The site on the toxin Doc posed a problem of mixed chemistry. Its helices and loops expose aliphatic and aromatic side chains among acidic and basic ones, so a binder had to cover nonpolar surface while accommodating the charges nearby.

Doc, from Streptomycetaceae: MSCVYLSSEDVLVIAEHACDDMQIVVRDAGLLESAVHRPSAAMFGEEAYPDLIDKAAALLQSLAVNRPFFDGNKRTAWLSCVTFLAMNGIDLRPDIDAAERLVIDVATGETDEVKVISQGLRDLVVDAM

The starting minibinder, 63 residues long: MTKEEKAKIVFELYQEAMRRARANGKTAQEGFEEFERMAMAEFGEAGVPDEYLDLLIFKKDNN

The two are predicted to dock like this:
Amino acid sequence: MSCVYLSSEDVLVIAEHACDDMQIVVRDAGLLESAVHRPSAAMFGEEAYPDLIDKAAALLQSLAVNRPFFDGNKRTAWLSCVTFLAMNGIDLRPDIDAAERLVIDVATGETDEVKVISQGLRDLVVDAM
Amino acid sequence: MTKEEKAKIVFELYQEAMRRARANGKTAQEGFEEFERMAMAEFGEAGVPDEYLDLLIFKKDNN
């Protein structure tokens, strides 16, 4: 079926849960809006990220790097990525240490290419080929 | 049950809840509510949702 995308409202809900009911404060609403639309980015009817895992990598990167919140951007980026993939039928393994390393590398710019981030996510996919 | 076994079950429950939410045209919040119900059924009162979210996400940091 068609891809489902997370809205800014969905990401705000995810942030609230990822941060143990801490008051979530949006630092830059424009950066939040930009991040949630990146997976669906298209030009002349051609998607920038046609593959679901590439879409998830773009979402993760934008949330972790743009830092649309004052706090909790990494945890929100991760849980948003998990949520997006699960809603689209892709399950990840529960390797939290590997996930944390990936997200830190993305947030610091150590890993800055969507294809590389996407490969990190593919390594976490249940029944990865 | 080990921490690793709990984490696997929690990930499976969370991802299934979100998959069901999408299939039924529900929101992410409704998916979280379903996840909480599934976790309660699996672990009972000891399975408080915030405790289970710690198994899905990293420890907090200040960025």

All structures and effects described here came from computation, and none from experiment. Each step made one mutation in the parent, the best binder up to that point.

Tyrosine in place of Phe58, in the binder's C-terminal loop, left predicted affinity about the same. Both rings lay against the target's Arg75, Glu100 and Val103, but tyrosine touched Lys74 instead of Trp78 and Ala99. The more polar ring appeared to trade neighbours without profit, and Phe58 stayed.

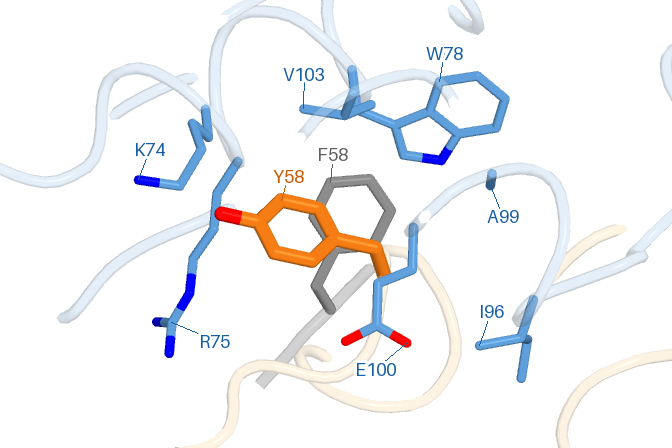
Tyrosine (orange) in place of Phe58 (gray), with target residues in blue, including Lys74, Arg75, Trp78 and Glu100. In every panel, a dashed line is a polar contact in that particular model; the text follows the consensus of the predictions, so the two can differ.

With phenylalanine in place of Arg22, in helix 1, the binder ranked higher. Arginine had touched the target's Met1, Val4 and Met87 and hydrogen-bonded to the backbone of Ser2. Phenylalanine gave up Met1 and that bond but reached Leu6 and Asp10, while the backbone of binder Ala28 gained a hydrogen bond to Asp10. An uncharged side chain probably suited this largely nonpolar patch better. The mutation was carried forward.

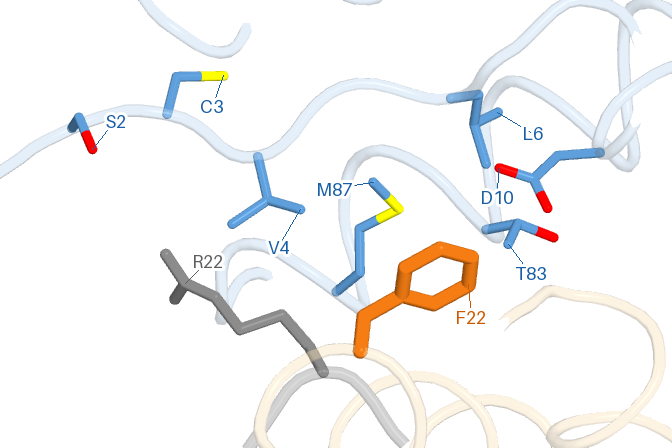
Phenylalanine in place of Arg22, near the target's Ser2, Val4, Leu6, Asp10 and Met87.

Leucine in place of Pro49, in helix 3, gave higher predicted affinity and became part of the parent. Proline had made no lasting contact, whereas leucine rested on the target's His17 and Leu79. Elsewhere, binder Asp50 formed a salt bridge with target Arg75, binder Tyr52 hydrogen-bonded to target Trp78, and binder Glu12 met target Pro94. Some contacts lapsed, including those of Phe22 with the target's Leu6 and Asp10. The benefit may have come from added nonpolar contact, a resettled helix, or both.

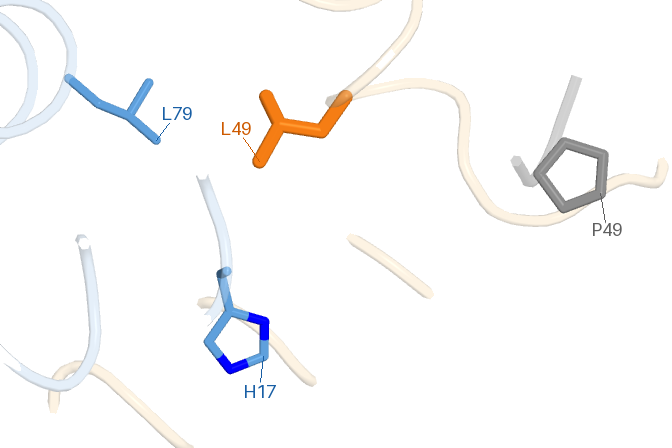
Leucine in place of Pro49 beside target His17 and Leu79, with the old binder laid onto the new pose.

Glutamine in place of Asp54, also in helix 3, ranked level with the parent. The aspartate's salt bridge to target Arg75 dwindled to a glancing contact. Binder Ile57 now met Arg75, however, and binder Arg19 hydrogen-bonded to the backbone of target Gly89, which may have offset the loss. Asp54 was retained.

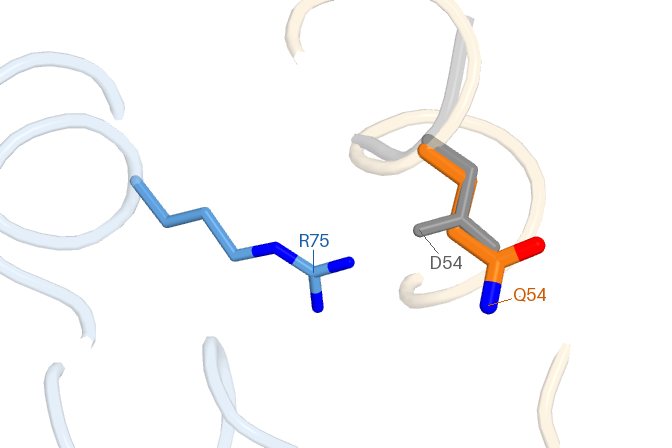
Glutamine in place of Asp54, shown with target Arg75.

The next step put tryptophan in place of Phe22, and predicted affinity hardly moved. In this parent, phenylalanine touched only target Met87, and the larger indole added Val4. The extra ring surface brought no evident advantage, so the parent stood.

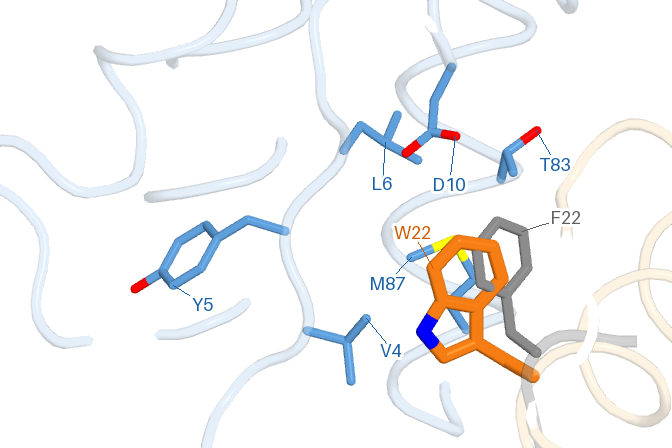
Tryptophan in place of Phe22, among target residues including Val4, Leu6 and Met87.

Aspartate in place of Asn62, near the binder's C terminus, made no clear difference to the ranking and was not kept. A backbone hydrogen bond with target Gly72 gave way to a salt bridge with Lys74. Binder Phe11 and Leu49 meanwhile lost touch with target Trp78 and Leu79, respectively, perhaps cancelling any gain from the charge pair.

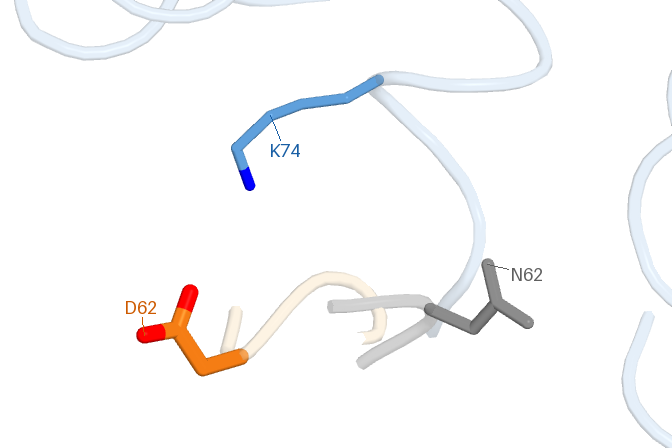
Aspartate in place of Asn62 near target Lys74, with the old binder superimposed on the new pose.

Predicted affinity was essentially unchanged by alanine in place of Asp61, in the same tail. Aspartate had leaned on target Lys74, while alanine found no regular partner, and binder Phe58 picked up target Glu100. The Lys74 contact seemed dispensable, and the parent remained as it was.

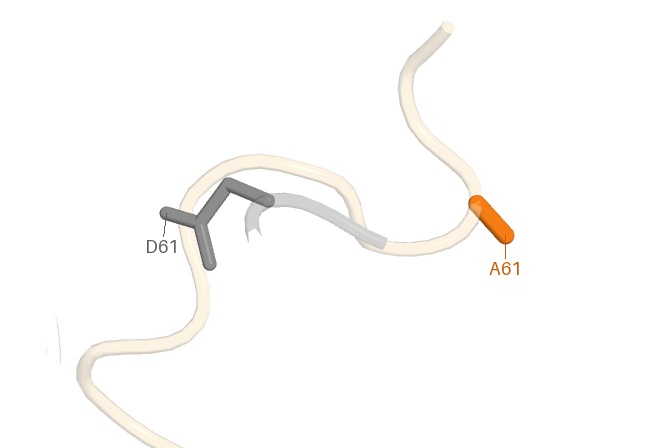
Alanine in place of Asp61, with the old binder overlaid on the new pose and no target residue close enough to draw.

Histidine in place of Asn63 ranked alongside the parent and was set aside. The terminal asparagine had only grazed the target's Arg67, Phe70, Asp71 and Asn73, and histidine held no persistent contact. There was probably little to lose at so loosely attached a chain end.

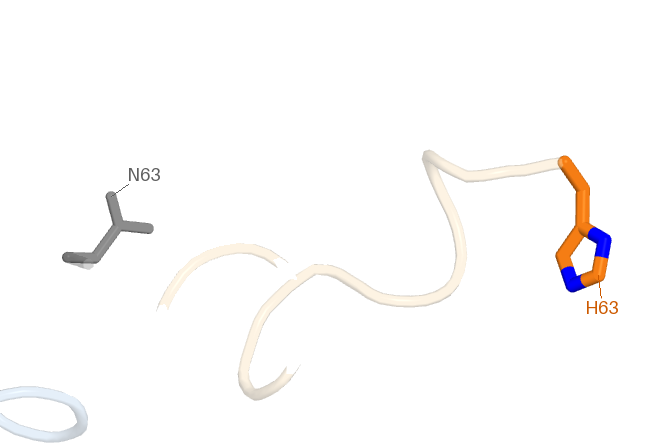
Histidine in place of Asn63, with the old binder fitted to the new pose and no target residue within drawing range.

Alanine in place of Gln15, in helix 1, left predicted affinity much as before. Glutamine had contacted the target's Val82 and Asp91 and hydrogen-bonded to the backbone of Leu92, whereas alanine merely brushed Val82 and Ala86. New contacts elsewhere, such as binder Leu53 on target Leu79, may have compensated. The parent kept Gln15.

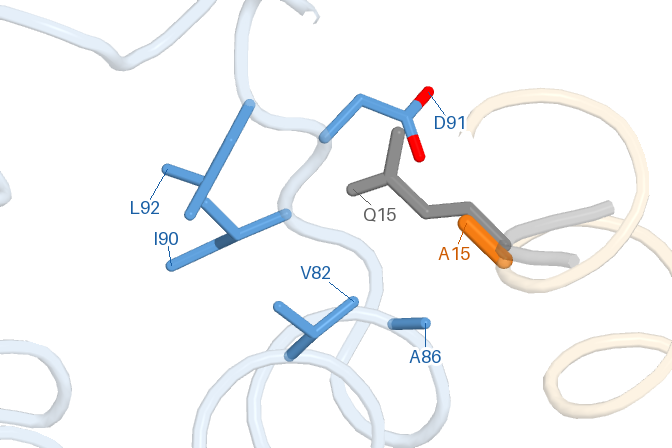
Alanine in place of Gln15, facing the target's Val82, Ala86, Asp91 and Leu92.

With serine in place of Asn62, the ranking held steady and the parent was unchanged. The backbone bond to target Gly72 disappeared, and serine only skimmed Phe70 and Asp71, which suggested that the bond contributed little.

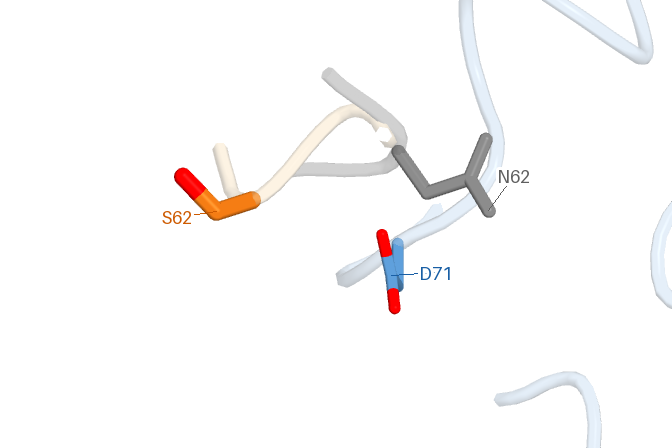
Serine in place of Asn62 near target Asp71, with the old binder laid onto the new pose.

Valine in place of Phe22 roughly matched the parent's predicted affinity and was not adopted. Though smaller, it kept the contact with target Met87 and also reached Val4. Since valine, phenylalanine and tryptophan ranked alike, nonpolar character seemed to matter more here than size or aromaticity.

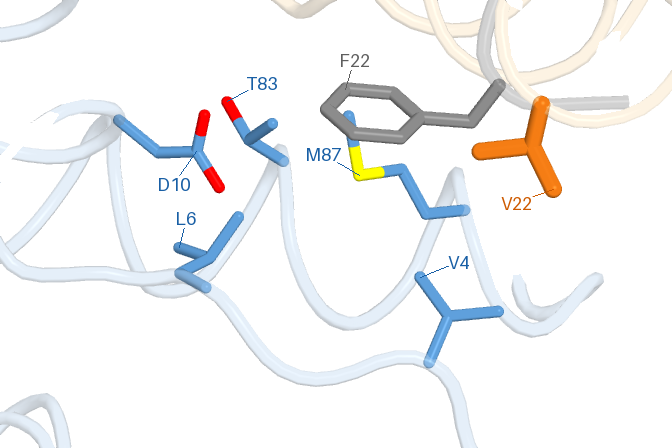
Valine in place of Phe22, shown with target residues including Val4, Leu6 and Met87.

Tyrosine in place of Phe32, in helix 2, ranked neither clearly higher nor lower. Phenylalanine had spanned the target's Val13, Ile14, His17 and Leu79, of which tyrosine kept only His17. The backbones of binder Ile57 and Phe58 gained hydrogen bonds to target Arg75, possibly balancing the loss. Phe32 stayed.

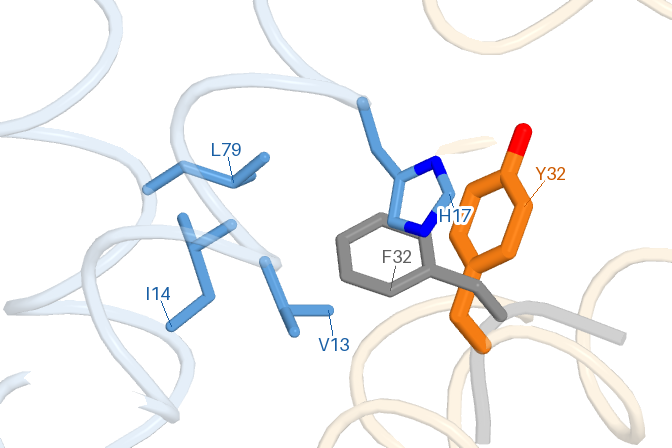
Tyrosine in place of Phe32, opposite the target's Val13, Ile14, His17 and Leu79.

Isoleucine in place of Gln15 produced no real shift in predicted affinity and was left behind. It preserved the contacts with target Val82 and Asp91, but its hydrocarbon side chain could not hydrogen-bond to Leu92. As with alanine, that bond appeared replaceable, and the binder's Leu53 and Ile57 again gained contacts.

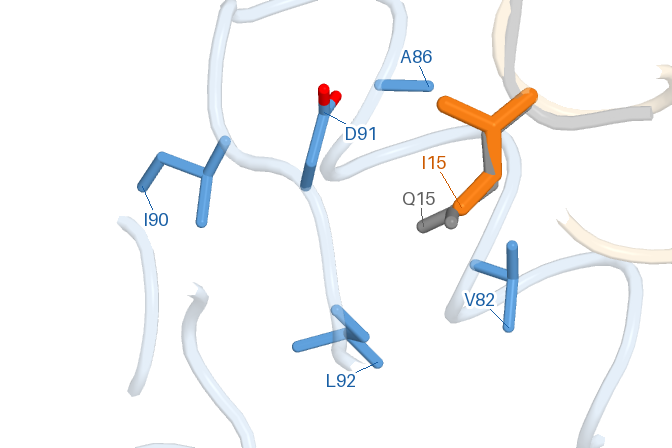
Isoleucine in place of Gln15, beside the target's Val82, Asp91 and Leu92.

A step with threonine in place of Asn62 ranked about even with the parent, which was retained. Threonine lost the backbone bond to target Gly72 and scarcely reached Lys74. Together with aspartate and serine, it pointed to a position indifferent to which small polar residue it carried.

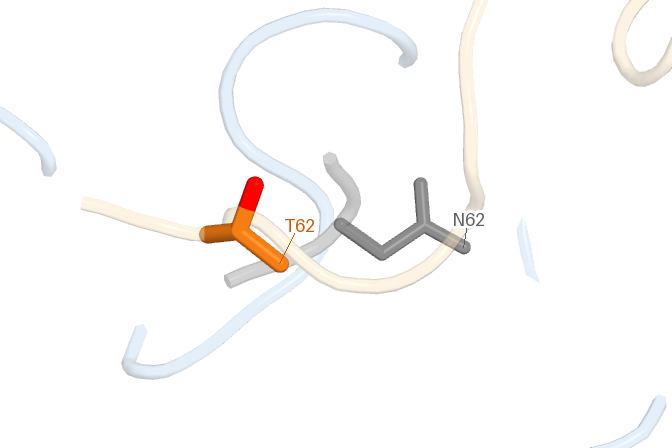
Threonine in place of Asn62, with the old binder superimposed on the new pose and no target residue near enough to show.

Alanine in place of Phe32 had little effect on predicted affinity and was not kept. Removing the ring left only the contact with target His17. Binder Ile57 gained packing and a backbone hydrogen bond with target Arg75, and binder Lys59 formed a salt bridge with target Asp21. These may have helped, though the contacts did not fully explain why so much nonpolar surface could be spared.

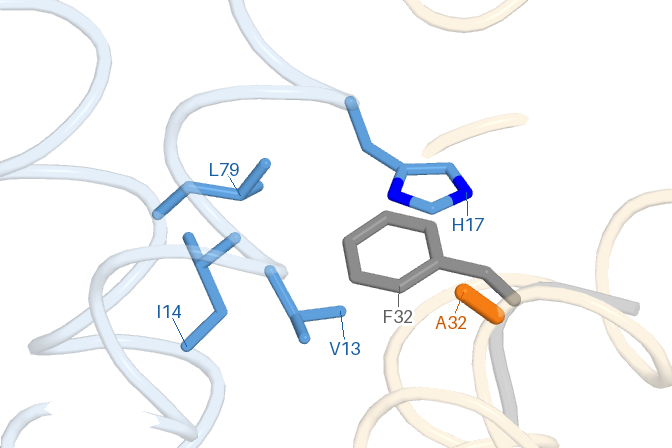
Alanine in place of Phe32, with the target's Val13, Ile14, His17 and Leu79.

Valine in place of Ala28, in helix 2, ranked higher and gave a new parent. Alanine had touched the target's Asp10 and Val13, and valine kept both while extending to Ile14. Binder Phe22 also regained target Val4, although binder Leu56 lost target Ile96. The branched side chain probably filled space against the target helix that a methyl group had left open.

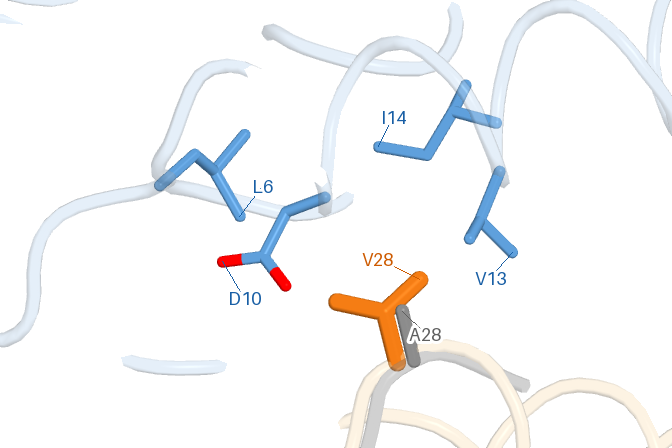
Valine in place of Ala28, near the target's Leu6, Asp10, Val13 and Ile14.

This design, carrying Phe22, Val28 and Leu49, was the best overall. It ranked far higher than the start, and its interface was predicted with confidence.

Its sequence: MTKEEKAKIVFELYQEAMRRAFANGKTVQEGFEEFERMAMAEFGEAGVLDEYLDLLIFKKDNN

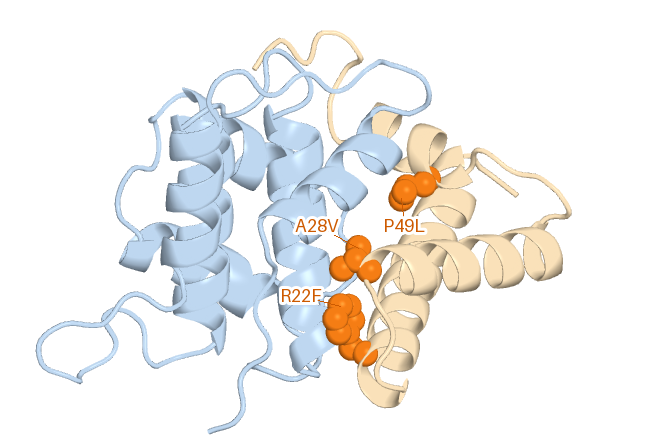
The whole final complex, with the target in pale blue, the binder in pale orange and the side chains that differ from the start as orange spheres.

The predictions favored nonpolar side chains at three binder positions: 22, against the target's Val4 and Met87; 28, where valine reached Val13 and Ile14; and 49, where leucine covered His17 and Leu79. They argued against arginine, alanine and proline, respectively, at those sites, and gave no reward for extra bulk at 22.

In the modelled complex, the binder's aromatic Phe11 and Tyr14 also covered the target's Trp78, Leu79 and Val82, and binder Leu56 lay on Trp78 and Ala99. Binder Arg19 paired with target Asp91, and binder Asp50 and Asp54 with target Arg75. Of these positions only 54 was varied, and it tolerated glutamine, so the need for the others was inferred from structure alone. The mutations tried at 15, 32 and 58 and in the tail from 61 to 63 offered no advantage. On the whole, the predictions favored fitting hydrophobic side chains to Doc's exposed nonpolar patches over adjusting polar contacts at the binder's end.